The binder covers a patch on a cyclic nucleotide-binding domain-containing protein from an Actinomycetes bacterium. One side of this target surface is the C-terminal helix, where hydrophobic side chains sit among charged ones, and the other is formed mostly by strands and loops.

Target sequence: MSEPTTPFRAKGLFAGLTTDDVEGIVRVGEPVTFEPDHAIFESGDGGDAMYVITEGEARVEVGGRSHVLGPGDVFGEMALLAPGKRMATVRAVSAVAALRVPAEAFQTFLLQHPAVGISIMKQLVLRLREVEQRIEAWMA

The starting minibinder, 77 residues with three helices: SDELFELVEEHLDEFDEFADSLGLDGAPEAFYKYFRRLMRIKLRRLVRQGVDAEELREHFEEAVDVFMDNYDYLFPV

Every structure and binding outcome here is computed, and none was measured. Each step applies replacements to the baseline, the best design so far. Residues belong to the binder unless marked as the target's.

## Step 1: D65, M68, Y73

Does the variant with D65->M, M68->L and Y73->A bind less well than the starting baseline?

Prediction: Yes, less well. Y73, on helix 3, lies against target R127, E130, V131 and R134 and hydrogen-bonds to that glutamate. Alanine keeps only a backbone bond to target R127. L68 still meets target R65, so the missing ring is the likeliest cause.

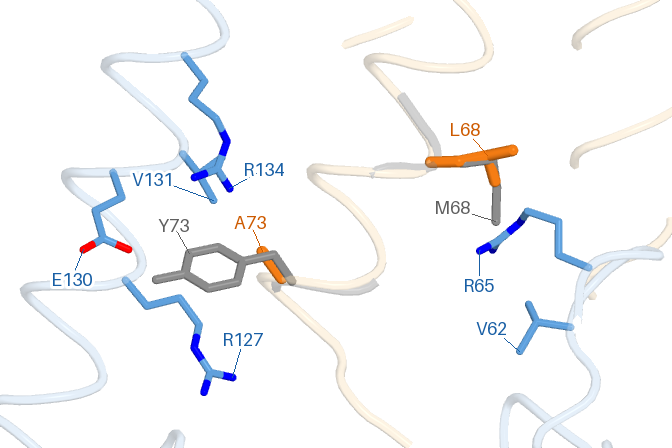
Y73->A and M68->L near target R65, E130 and R134, with old side chains gray, new ones orange and target residues blue. In every panel, a dashed line is a polar contact in that particular model; some don't hold up in repeat predictions, and the text doesn't count them.

## Step 2: F35, L38, R45

Would you expect F35->P, L38->F and R45->K to loosen the binder's hold?

Prediction: Yes, greatly. The original helix 2 residues hold target W138 and M139. The variant cannot be placed reliably, so its contacts are unknown, though proline may disrupt the helix.

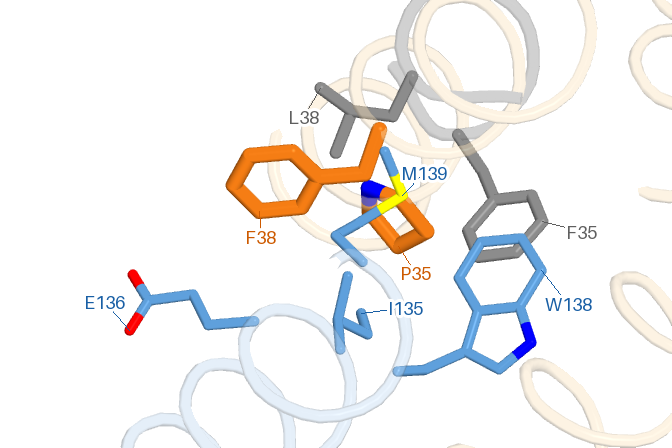
L38->F and F35->P beside target W138 and M139.

## Step 3: P28, Y73, L74

Do P28->A, Y73->D and L74->F improve affinity?

Prediction: No, affinity drops. D73 forms a salt bridge with target R134 but gives up the ring's packing, while A28 only grazes target M87. F74 still meets target L128 and V131. The new charge pair apparently cannot make up for the lost surface.

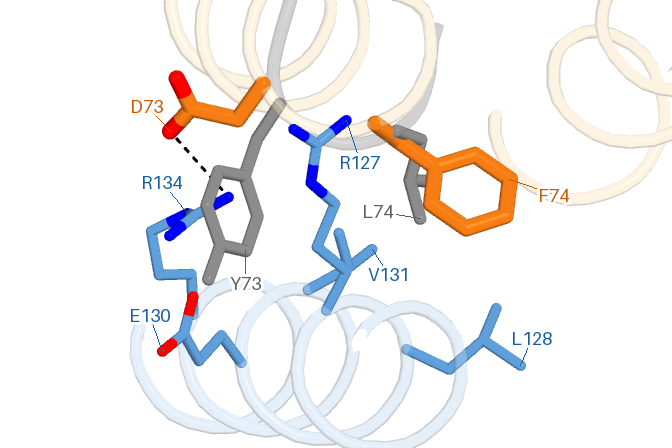
Y73->D and L74->F against target L128, V131 and R134.

## Step 4: N70, D72, Y73

With N70->Y, D72->N and Y73->S, is binding weaker than the baseline's?

Prediction: Yes, much weaker. Y70 adds contact with target I135, but serine loses the side-chain contacts of Y73, and the salt bridge from D69 to target R65 disappears. A tyrosine one turn away seems a poor substitute.

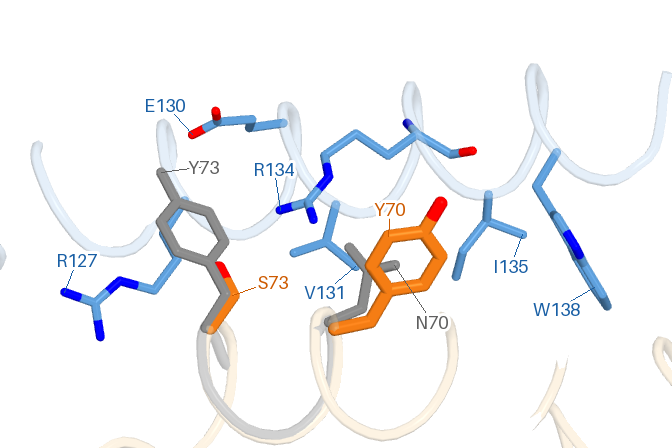
Y73->S and N70->Y along target E130, R134 and I135.

## Step 5: M68, N70, V77

Should M68->Q, N70->L and V77->I loosen the hold?

Prediction: Yes, it loosens. The terminal V77 nestles among target F41, V60, A88 and V90, with backbone bonds to target G76 and E77. Isoleucine only skims this pocket, perhaps because it is bulkier. L70 also forfeits a hydrogen bond to target R134, and Q68 eases off target R65.

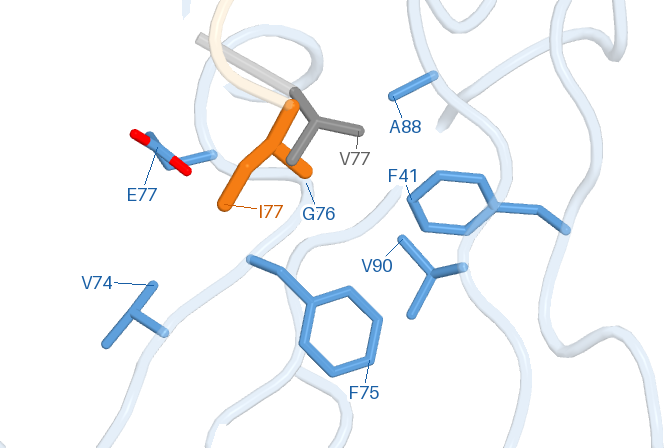
V77->I near target F41, G76, A88 and V90.

## Step 6: F18, K42, L74

Can F18->Y, K42->I and L74->M raise affinity?

Prediction: No, it falls sharply. In the baseline, F18 touches target G63, L74 meets target L128 and V131, and K42 hydrogen-bonds to the backbone of target W138. Isoleucine's side chain cannot make that bond, but without a trustworthy model of the complex the cause stays open.

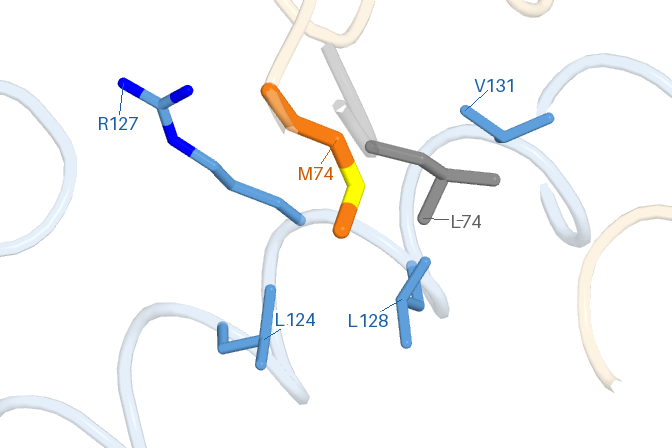
L74->M beside target L128 and V131.

## Step 7: P28, V66, Y71

Does the P28->Q, V66->F and Y71->L variant bind less well?

Prediction: No, it binds better, and becomes the baseline. V66 reached only target W138, whereas phenylalanine also covers target R134 and I135. L71 and L24 settle against target M87 as position 28 draws away. Broader hydrophobic burial plausibly explains the gain, though no replacement is tested alone.

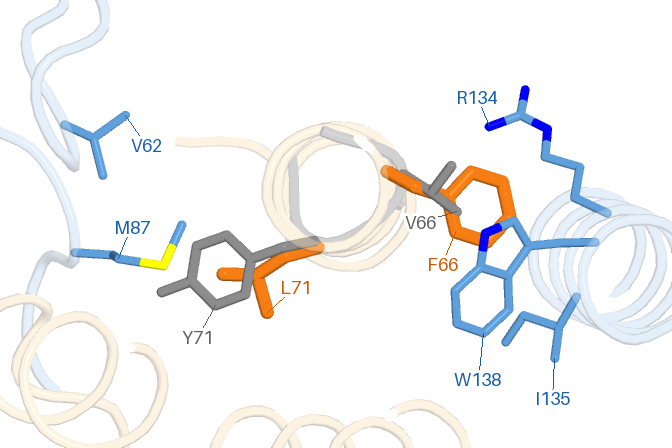
V66->F and Y71->L with target M87, R134, I135 and W138.

## Step 8: L24, Y34, R45

Would you expect L24->N, Y34->L and R45->E to weaken the grip?

Prediction: Yes, it weakens. Glutamate loses the hydrogen bond from R45 to the backbone of target M139, and negative charge generally suits a helix's C-terminal end poorly. Polar N24 retreats from target M87, and F31 slips off target V131 and I135.

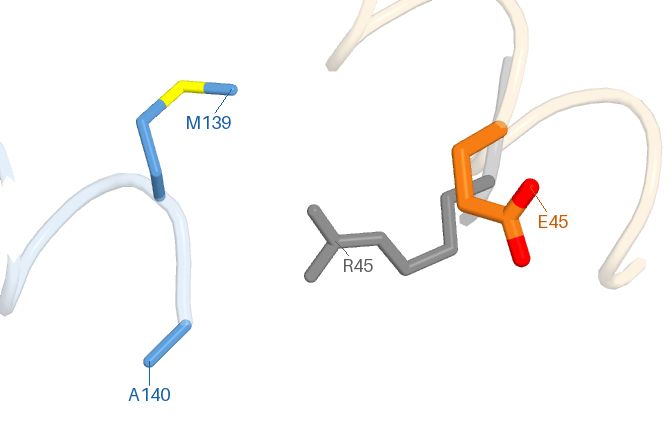
R45->E near target M139 and A140.

## Step 9: D25, K42, L71

Does affinity improve with D25->P, K42->L and L71->Y?

Prediction: No, it drops steeply. Leucine lacks the amine that K42 offers the backbone of target W138, and position 71 gives up the leucine resting on target M87. Either could matter, but no dependable binding arrangement emerges to explain the result.

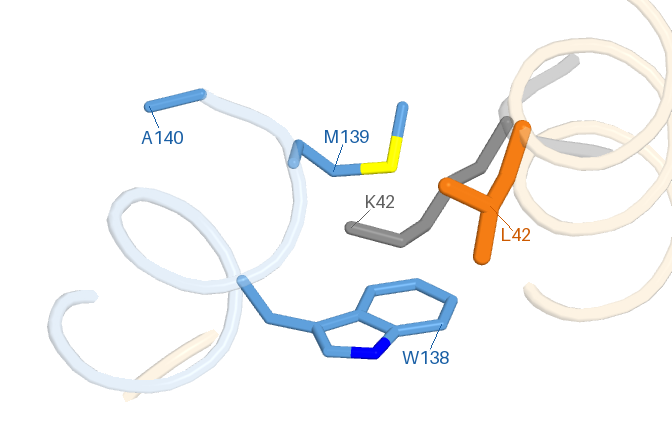
K42->L near target W138 and M139, with the variant laid onto the earlier design's pose.

## Step 10: L22, R45, N70

Is the L22->I, R45->F and N70->R variant a weaker binder than the baseline?

Prediction: Yes, weaker. I22 gains packing against target V62, but F45 loses the bond to target M139. R70 trades a hydrogen bond with target R134 for a positive charge close beside it, which is probably repulsive.

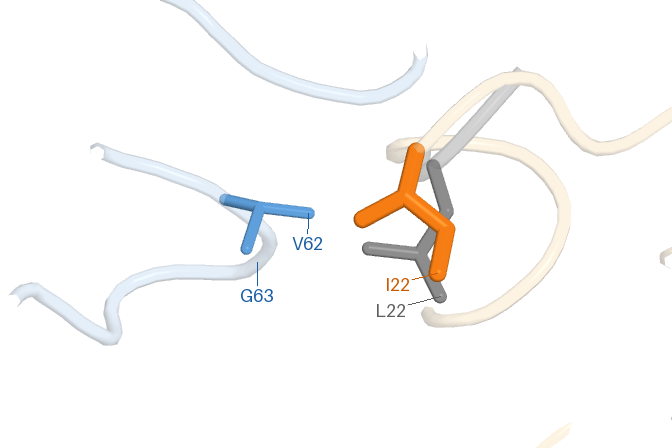
L22->I beside target V62 and G63.

## Step 11: L38, I41, L74

Would L38->I, I41->M and L74->A loosen the hold?

Prediction: Yes, by a lot. L74 lies against target R127, L128 and V131, a patch alanine scarcely reaches. M41 also leaves target M139. These losses seem to outweigh the new contacts of I38 with target I135 and W138.

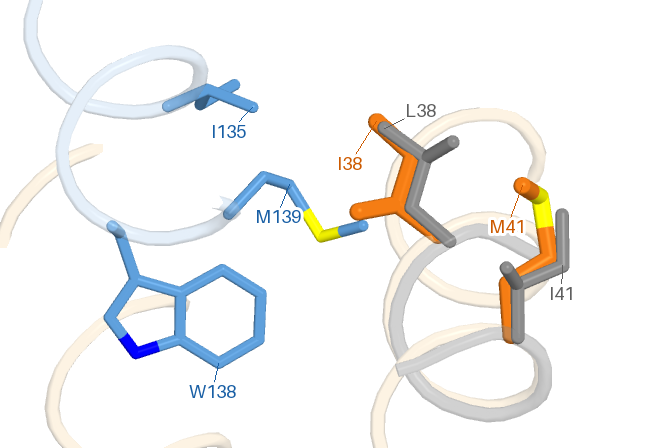
L38->I and I41->M around target I135, W138 and M139.

## Step 12: D25, Q49, D72

Do D25->E, Q49->N and D72->L improve affinity?

Prediction: Yes, greatly, and all three join the baseline. One carbon longer than aspartate, E25 lies along target K85 and hydrogen-bonds to its backbone. L72 gives target V62 a hydrophobic partner where aspartate made no lasting contact. Position 49 stays off the interface, so the other two probably drive the gain.

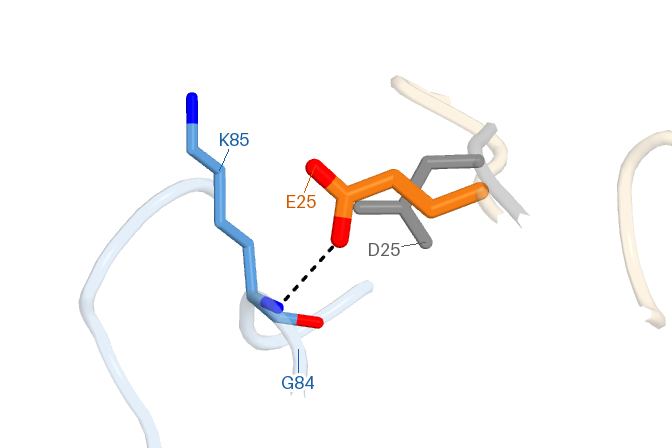
D25->E beside target G84 and K85.

## Step 13: Q28, F66, Y73

Does the Q28->F, F66->M and Y73->K variant bind less well?

Prediction: Yes, far less well. F28 gains target M78 and M87, but M66 retains only target W138. K73 pairs with target E130 while bringing positive charge near target R134. Losing both rings from the target helix likely costs more than the new contacts return.

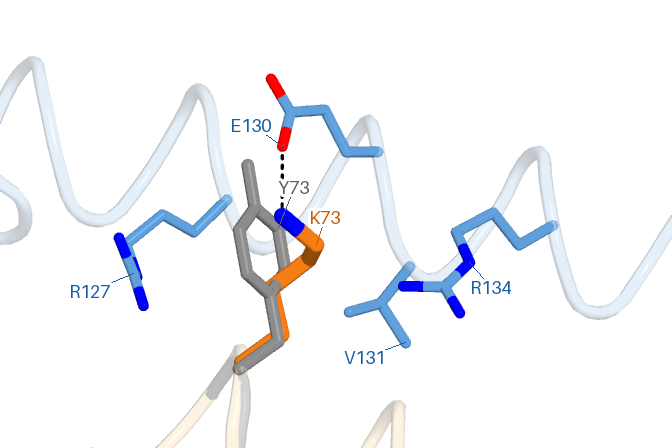
Y73->K among target R127, E130, V131 and R134.

## Step 14: Q28, M68, Y73

Would you expect Q28->A, M68->F and Y73->R to slacken the grip?

Prediction: Yes, it slackens. R73 loses the hydrogen bonds to target R127 and E130 and may repel target R134. F68 spreads onto target V62 and G63, but L72 loses that same valine, suggesting competition for space.

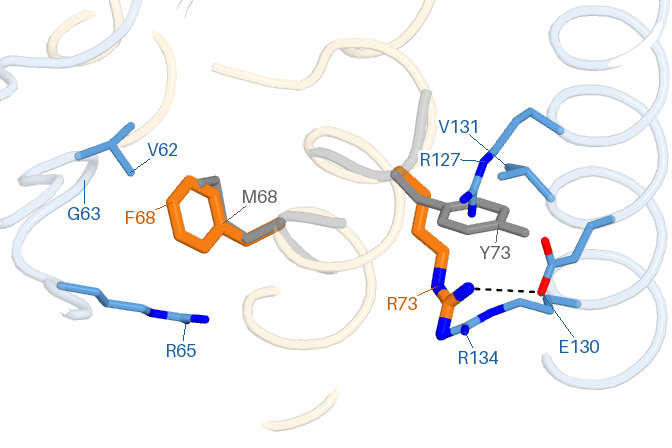
Y73->R and M68->F with target V62, G63, E130 and R134.

## Step 15: E17, Y34, R37

Can E17->D, Y34->H and R37->K raise affinity?

Prediction: No, it is roughly steady, and the baseline stays. Y34 only brushed target I135, and none of the new side chains makes lasting contact, which fits a neutral result.

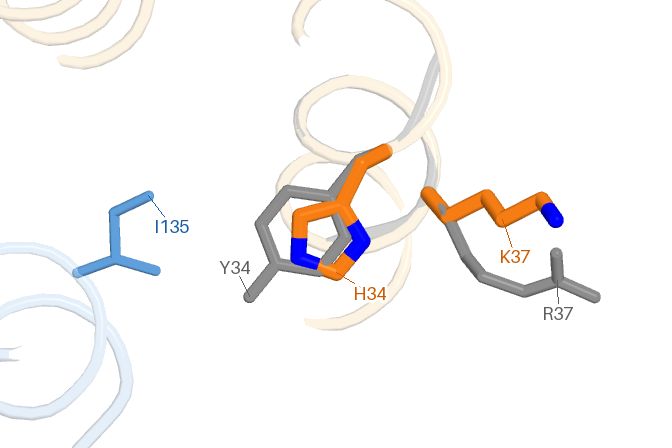
Y34->H and R37->K with target I135.

## Step 16: L38, N70, L71

With L38->M, N70->D and L71->V, is binding weaker?

Prediction: Yes, much weaker. M38 keeps target M139, and D70 forms a salt bridge with target R134. However, position 71 shifts from target M87 to target V131 and I135, and E25 releases target K85. Letting go of that loop may be the main cost.

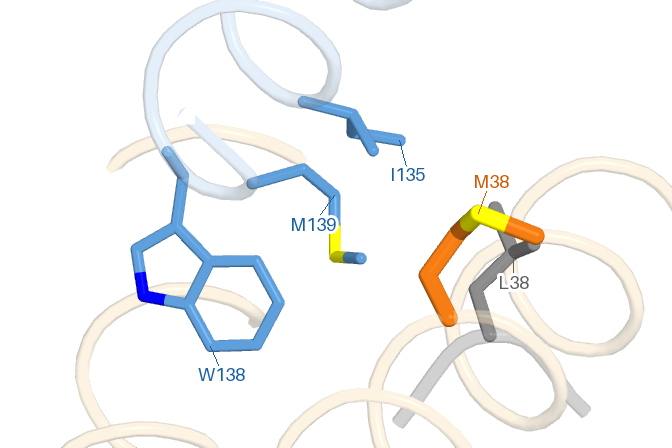
L38->M beside target I135, W138 and M139.

## Step 17: F66, L72, V77

Should F66->I, L72->Y and V77->L loosen the hold?

Prediction: Yes, severely. I66 keeps target W138 but loses target R134 and I135. Y72 swaps target V62 for a hydrogen bond to target H67, and L77 stays in its pocket without target M87. Reduced hydrophobic packing is a plausible cause.

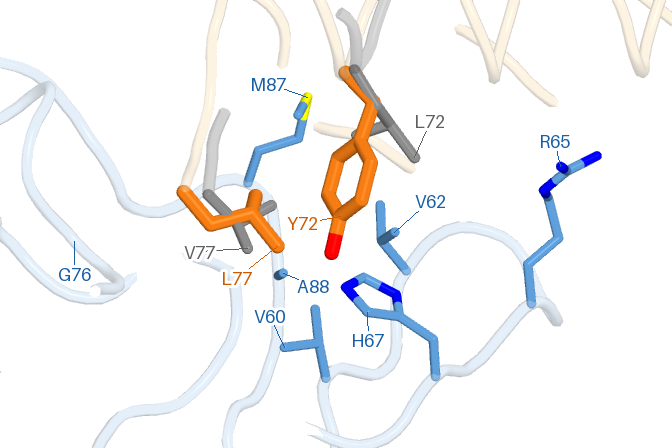
V77->L and L72->Y near target V60, V62, H67 and M87.

## What this target wants

The best design comes from step 12 and is predicted to bind far better than the start. It carries D25->E, P28->Q, Q49->N, V66->F, Y71->L and D72->L.

Final sequence: SDELFELVEEHLDEFDEFADSLGLEGAQEAFYKYFRRLMRIKLRRLVRNGVDAEELREHFEEAVDFFMDNLLYLFPV

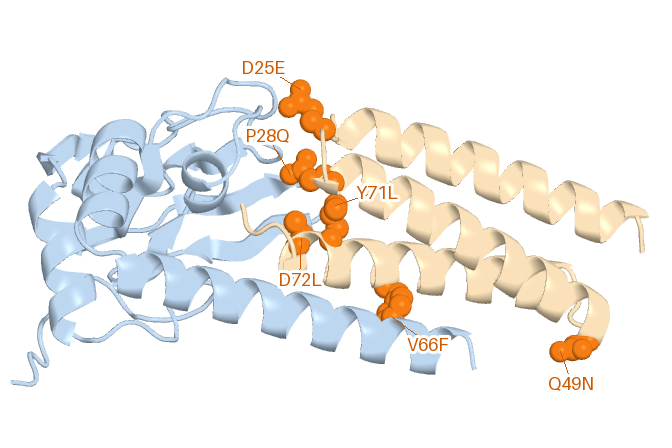
The final complex, with the target pale blue, the binder pale orange and side chains that differ from the start as orange spheres.

Because replacements came in groups, each position's role is an inference. Along the target helix, the predictions favor aromatic rings at 66 and 73, a leucine-sized hydrophobe at 74 and neutral, hydrogen-bonding N70. At that helix's end, they favor F35, L38 and I41 around target W138 and M139, with K42 and R45 donating hydrogen bonds to the backbone.

Across the strands and loops, they favor E25 reaching target K85, leucines at 71 and 72 against target M87 and V62, and a compact valine at 77.

The predictions argue against small or charged residues at 73, positive charge beside target R134, proline within helix 2, and trading broad packing for a salt bridge.